# Reading a minibinder's interface with a putative thioesterase

The starting design is a helical minibinder of 90 residues, and its target is a putative thioesterase domain-containing protein from Pseudomonadota. None of these binders has been made or tested; all structures and outcomes are computed.

Target sequence: MTPLDLEAYLHAHIPLSAAMQVQVEEMTEEHVRLSAPLAPNINHRETVFGGSASALSILTAWSLLHVRLSSAGVSAHLVIQSNRMEYLKPVACAFSARSTLADIGQWPGFLRMFHRRGKARIVVAAELLDDGVLAGRFEGEFVALANVES

Starting design: NEEELEEMVRIFKSLAQSVKNRLERALEKKDVTDKELKKIKKDVKYAAKLHKKFSKAVKDKNPDLRKEMKEALKEVRKLLAELLKKRRKR

Predicted structure:
Amino acid sequence: MTPLDLEAYLHAHIPLSAAMQVQVEEMTEEHVRLSAPLAPNINHRETVFGGSASALSILTAWSLLHVRLSSAGVSAHLVIQSNRMEYLKPVACAFSARSTLADIGQWPGFLRMFHRRGKARIVVAAELLDDGVLAGRFEGEFVALANVES
Amino acid sequence: NEEELEEMVRIFKSLAQSVKNRLERALEKKDVTDKELKKIKKDVKYAAKLHKKFSKAVKDKNPDLRKEMKEALKEVRKLLAELLKKRRKR
């Protein structure tokens, strides 16, 4: 799976990500970084709409789990259970969000629980960035659910 | 397999649109670096590779879906040709 494959997948299955003009900038098993331009994500004060900032953070966190599950050959439905978003400073330009597992050590247990129970939870962190400078912090708890259809 | 074929075409069209967006942004720039051009050429080459793979899977099963992918790739190639022409005039 390439960055273009992930980008195409997001746009095709999550039309909002296409409307936001999301691009995949970095894609590894350790982190995913998504970017978006200001124009479709602008608010009335000419800064990034807070909803777009949190949506990009959710998308990059979801994408990291998608990449890791795909690499492990695991098919699952991913849903977000809860999240927090801290807005540290306004952003008035193109912006990005970079995800990591909050605790990489939880990954083996997460996979084991999913394989045994068909359901597992894991926390993903992300940073909102303005040209590499921290502008926000995100943390979300995701649930992986086994596909119940044959 | 009709659902799989429709999914493949949706993915390809989204990918082609992403490459078109990159090409359009590059055409708006005054200067496109060699590094940027190399990356865009790589993206177009990947789209062409994917088109060939998906066209084989669709074959005669759905001529309309096959045509949609062909037209999407044709637009990508047209924009690349425009970018190369613009760059040479600089």
């Amino acid at each position: 799976m390439t960055p273009l494959d992930l980008e195409a997948y997001l746009h095709a299955h999550i039309p909002l990500s296409a409307a936001m003009q999301v691009q995949v900038e970095e894609m590894t098993e350790e982190h995913v970084r998504l970017s978006a331009p200001l124009a479709p994500n602008i608010n009335h004060r000419e800064t990034v709409f807070g909803g777009s900032a949190s949506a990009l953070s959710i998308l990059t966190a979801w994408s990291l789990l998608h990449v890791r599950l795909s690499s492990a050959g695991v098919s699952a439905h991913l849903v977000i259970q809860s999240n927090r978003m801290e807005y540290l400073k306004p952003v008035a330009c193109a912006f990005s969000a970079r995800s990591t597992l909050a605790d990489i050590g939880q990954w083996p247990g997460f996979l084991r629980m999913f394989h045994r129970r068909g359901k597992a939870r894991i926390v993903v962190a992300a940073e909102l960035l303005d040209d590499g400078v921290l502008a926000g912090r995100f943390e979300g708890e995701f649930v992986a659910l086994a596909n119940v259809e044959s | 397999n009709e659902e799989e074929l429709e999914e493949m075409v949706r993915i390809f069209k989204s990918l082609a649109q992403s490459v078109k967006n990159r090409l359009e942004r590059a055409l708006e720039k005054k200067d496109v670096t060699d590094k940027e051009l190399k990356k865009i050429k790589k993206d177009v080459k990947y789209a062409a590779k994917l088109h060939k793979k998906f066209s084989k899977a669709v074959k005669d099963k759905n001529p309309d879906l096959r045509k949609e992918m062909k037209e999407a790739l044709k637009e990508v190639r047209k924009l690349l040709a425009e970018l190369l022409k613009k760059r040479r005039k600089r």

The binder's first helix lies along a helical stretch near the target's N-terminus. Binder R10 rests against target A12, I11 against Y9 and H13, S14 against A8, L15 against L4 and A8, and V19 against L4. Hydrogen bonds join binder E7 to target H13, S18 to target E7, and R25 to target Q21, while binder R22 forms a salt bridge with target E7. From the binder's second helix, D43 touches target L4, and Y46 leans on and hydrogen-bonds to target D5.

Every substitution is in the binder. Each round is compared with the baseline, the best design up to that point.

## 1. What do E7->F, L15->V and D43->F do?

The modelled interaction gets much weaker, and the binder has no reliable placement. Phenylalanine cannot reproduce the hydrogen bond to target H13, valine has less reach toward target L4 and A8, and position 43 becomes far bulkier. Any of these could contribute.

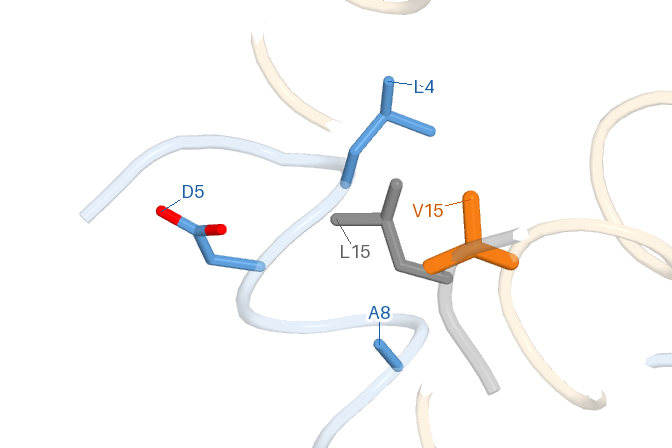
L15->V is shown with target L4, D5 and A8, with the old side chain gray, the new one orange and target residues blue. Dashes in these pictures mark polar contacts in a single prediction; some don't hold up in repeat predictions, and the text doesn't count them.

## 2. How does the design fare with E7->Q, R10->D and D43->T?

It ranks far lower, again without a dependable pose. Glutamine can still hydrogen-bond but lacks glutamate's charge, and aspartate replaces the long arginine that lay against target A12. Their effects cannot be separated from that of threonine near target L4.

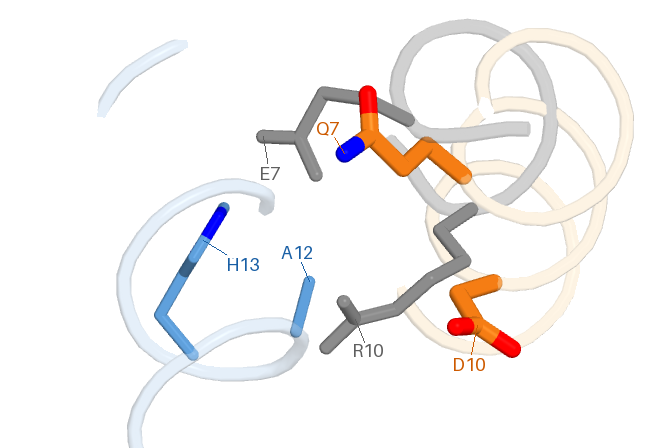
E7->Q and R10->D are shown with target A12 and H13.

## 3. What happens with E7->K alone?

This substitution is predicted to weaken binding. Glutamate hydrogen-bonds to target H13, whereas lysine finds no lasting partner. A carboxylate can accept a hydrogen bond from histidine and a charged amine cannot, which probably explains the loss.

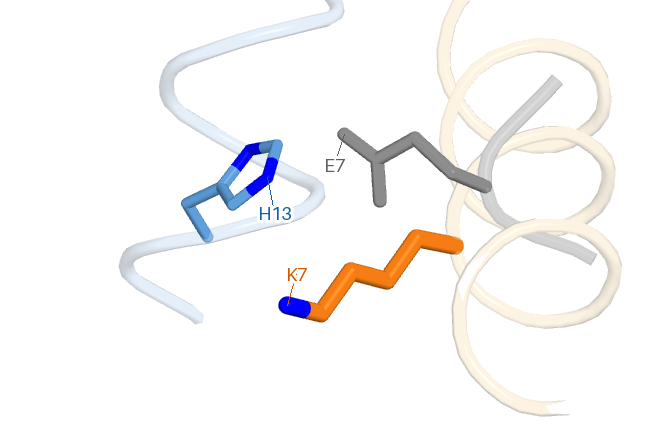
E7->K is shown with target H13.

## 4. What is the effect of L15->Q?

The calculation strongly disfavors it, and the binder's placement becomes uncertain. Leucine covers the nonpolar side chains of target L4 and A8. Glutamine is similar in size, so the likely problem is a polar amide on a hydrophobic patch.

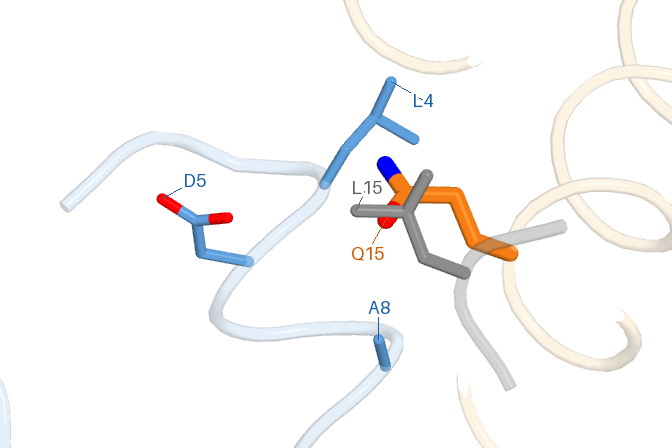
L15->Q is shown with target L4, D5 and A8.

## 5. Where do I11->L and D43->Q lead?

The pair ranks higher and becomes the baseline. Leucine stays against target Y9 but lets go of H13, and glutamine keeps the contact with target L4. Elsewhere, binder S14 gains a hydrogen bond to the backbone of target A8, and R22 settles against target Q23.

Leucine's different branching may seat the helix better, and a neutral residue at 43 may suit the surroundings of target L4 and the acidic D5. Neither can be credited alone.

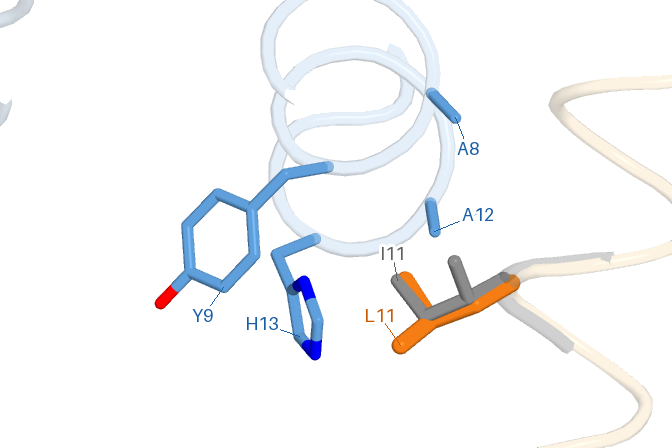
I11->L is shown with target A8, Y9, A12 and H13.

## 6. What comes of R22->K with Y46->R?

The modelled interaction gets weaker. Lysine preserves the salt bridge with target E7 and now hydrogen-bonds to Q23. At 46, tyrosine's contacts with target T2 and D5 give way to arginine touching L4 and forming a salt bridge with D5.

Binder S14 reaches target A12, but S18 no longer nestles against target E7, and R25 loses its hydrogen bond to target Q21. The new charge pair apparently does not make up for what is lost.

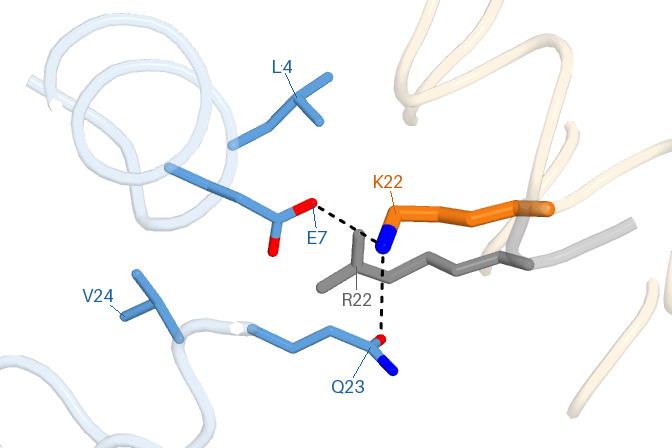
R22->K is shown with target L4, E7, Q23 and V24.

## 7. How do R10->L, L15->T and R25->Y compare with the baseline?

They rank far lower. Leucine at 10 still meets target A12, but threonine at 15 leaves target L4 and only grazes A8. Tyrosine at 25 gives up arginine's hydrogen bonds to target Q21 and Q23. Binder S14 also loses its bond to the target backbone, and Y46 parts from target T2. Uncovering L4 is a plausible cause, though this round does not isolate it.

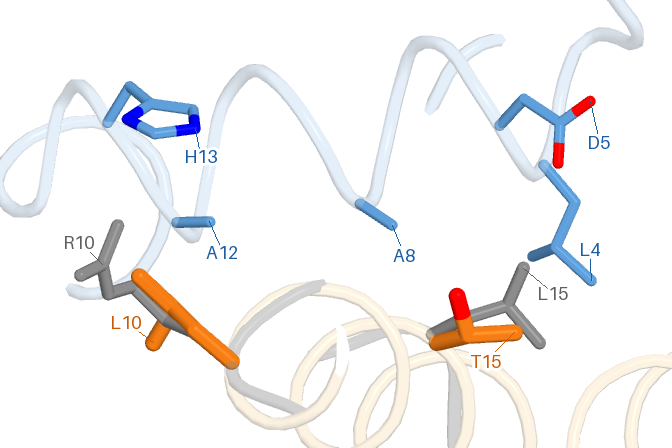
L15->T and R10->L are shown with target L4, D5, A8, A12 and H13.

## 8. What does L15->M do?

It is disfavored by the calculation. Methionine keeps the contacts with target L4 and A8 and adds D5, while binder S14 loses its hydrogen bond to the A8 backbone. The longer, more flexible side chain may shift the local fit, but the contacts do not clearly explain the result.

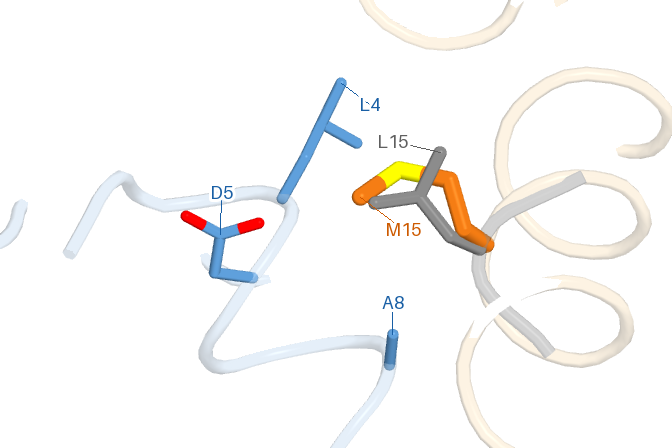
L15->M is shown with target L4, D5 and A8.

## 9. What follows from S14->A?

Alanine is predicted to strengthen binding and is carried forward. It stays against target A8, although serine's hydrogen bond to that residue's backbone is gone. Binder R22 also leaves target Q23, and R25 loses its bond to target Q21.

The lost contacts do not account for a gain. A methyl group may simply suit target A8 better than a hydroxyl does, and alanine generally stabilizes helices.

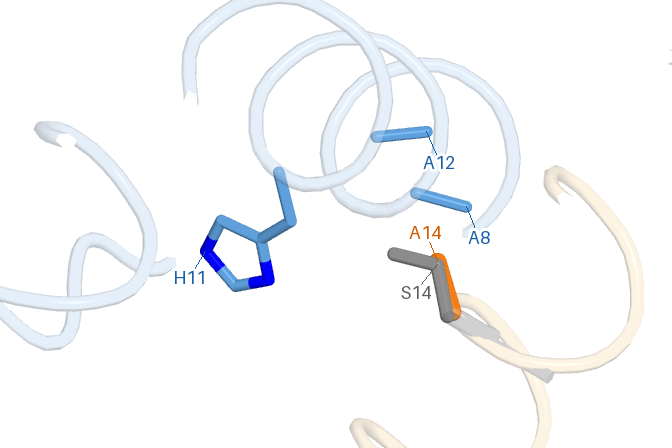
S14->A is shown with target A8, H11 and A12.

## 10. What is the result of R77->K?

The ranking is essentially unchanged, so the baseline stays. Position 77 lies in the binder's third helix, where neither side chain keeps contact with the target and the swap preserves the positive charge.

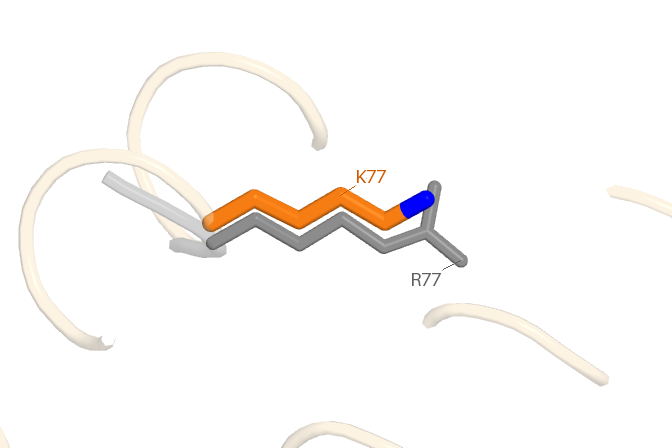
R77->K is shown, with no target residue close enough to be drawn.

## 11. What about E7->L with A14->V?

The calculation heavily disfavors the pair and yields no trustworthy pose. Leucine cannot hydrogen-bond to target H13. Valine, branched close to the backbone, may crowd target A8 and is less suited to a helix than alanine. Either or both could be responsible.

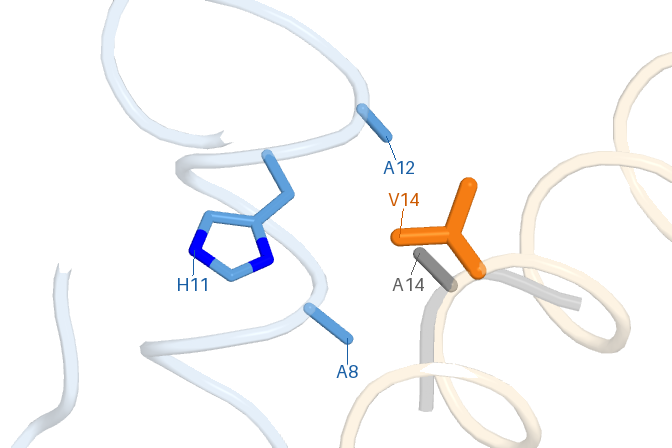
A14->V is shown with target A8, H11 and A12.

## 12. What changes with E3->Y, L11->N and L50->S?

Predicted binding weakens sharply. Leucine at 11 lies against the ring of target Y9, but asparagine loses that contact and merely brushes target A8, A12 and H13. Positions 3 and 50 have no lasting target contact before or after. That points toward the lost hydrophobic contact at 11, although the other substitutions could affect the binder's fold.

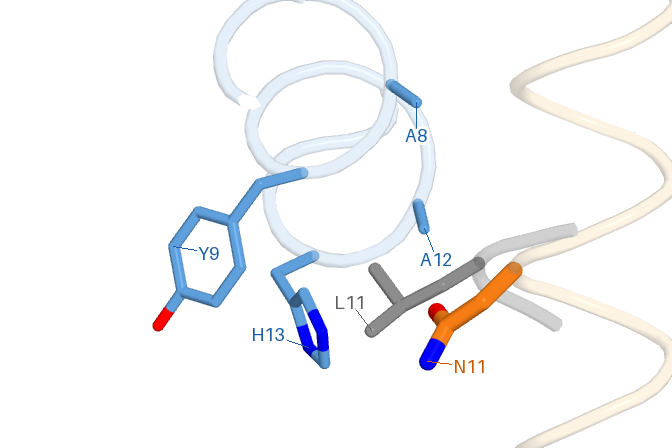
L11->N is shown with target A8, Y9, A12 and H13.

## 13. How do E7->R, S18->D and R22->W turn out?

The design ranks far lower and cannot be placed with confidence. Arginine removes the acidic partner of target H13. Aspartate puts a negative charge where serine hydrogen-bonded to target E7, and tryptophan removes the salt bridge to that same glutamate. Charge repulsion and lost pairing plausibly add up.

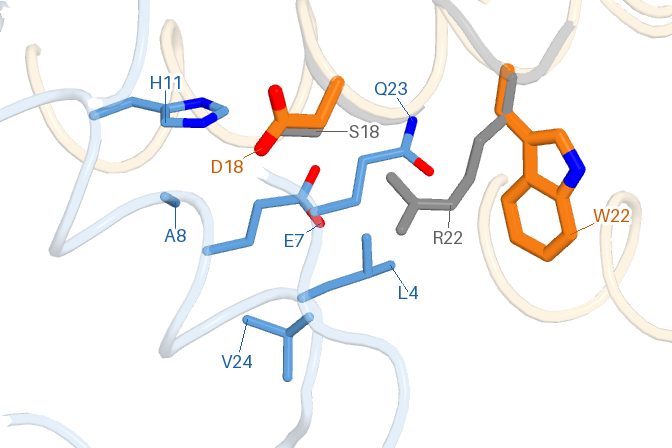
S18->D and R22->W are shown with target L4, E7, A8, H11, Q23 and V24, with the variant laid onto the earlier design's pose.

## 14. What do L15->M, K42->E and L50->T bring?

The modelled interaction gets stronger, and all three enter the baseline. Methionine touches target L4 and D5, where leucine touched L4 and A8. Binder R22 returns to target Q23, and Q43 leaves target L4. Positions 42 and 50, in the second helix, make no persistent target contact in either form.

Methionine alone ranked lower in round 8, when position 14 was still serine. The difference may come from A14 or from indirect effects of E42 and T50; the contacts do not settle it.

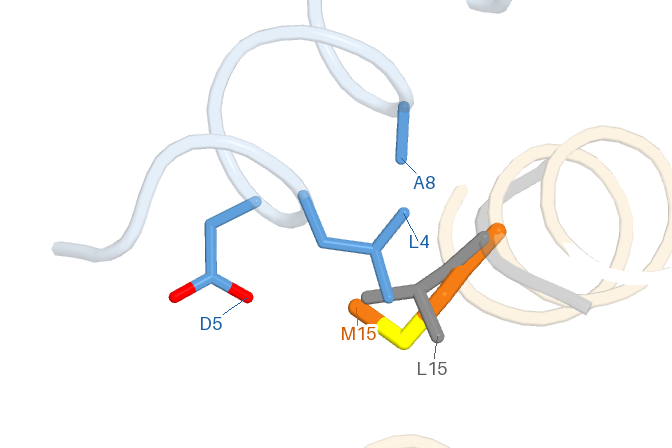
L15->M is shown with target L4, D5 and A8.

## 15. Where does R10->K with K59->G land?

It ranks about level with the baseline and is not kept. Arginine at 10 only skims target A12 by now, while lysine rests against it and hydrogen-bonds to its backbone. Position 59, in a binder loop, stays out of steady contact. The added bond brings no evident net gain in this pairing.

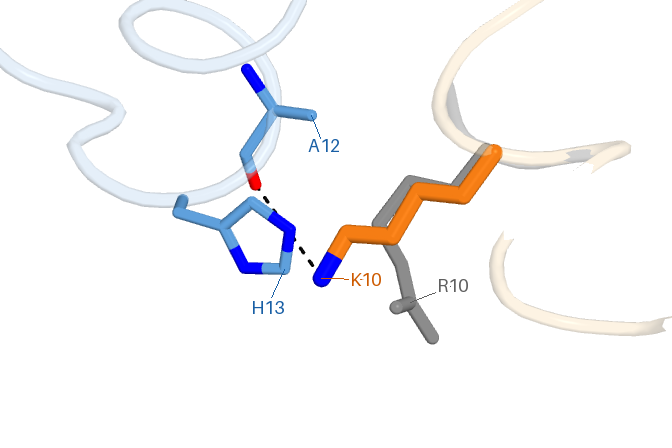
R10->K is shown with target A12 and H13.

## 16. What happens with A14->L, S18->T and R25->T?

They are predicted to weaken binding greatly, leaving no well-defined pose. Leucine may be too large against target A8, and threonine adds bulk where serine hydrogen-bonds to target E7. At 25, threonine is probably too short to reach target Q21, which arginine bonds to in the current baseline. Their separate costs are unknown.

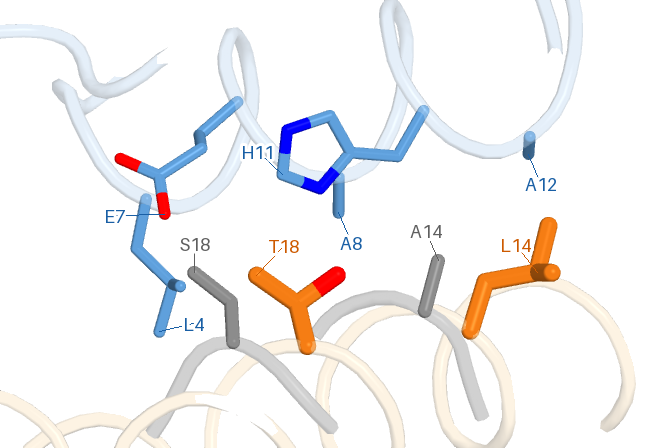
S18->T and A14->L are shown with target L4, E7, A8, H11 and A12.

## The final design

The best design comes from round 14 and carries I11->L, S14->A, L15->M, K42->E, D43->Q and L50->T. It ranks far higher than the start, with a confidently predicted interface.

Final design: NEEELEEMVRLFKAMAQSVKNRLERALEKKDVTDKELKKIKEQVKYAAKTHKKFSKAVKDKNPDLRKEMKEALKEVRKLLAELLKKRRKR

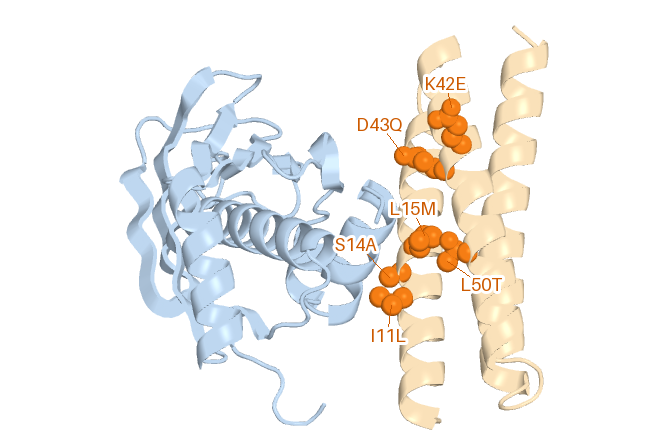
The whole final complex is shown with the target pale blue, the binder pale orange and side chains that differ from the start as orange spheres.

## What this target wants from a binder

The predictions favor a helix with a nonpolar center: binder L11 against target Y9, a small alanine at 14 against target A8, and positions 15 and 19 covering target L4. Position 15 suits leucine or, in the final combination, methionine.

Around that center, the favored design keeps polar partners. Binder E7 bonds to target H13, S18 and R22 engage target E7, and R25 reaches target Q21. From the second helix, Y46 covers target T2 and D5 and hydrogen-bonds to D5. Of these, only position 7 is changed alone.

Single substitutions argue against lysine at 7 and glutamine at 15. Combined ones suggest also avoiding polar residues at 11, larger ones at 14, short branched ones at 15, and negative charge facing target E7. Added contacts do not by themselves raise a design's rank.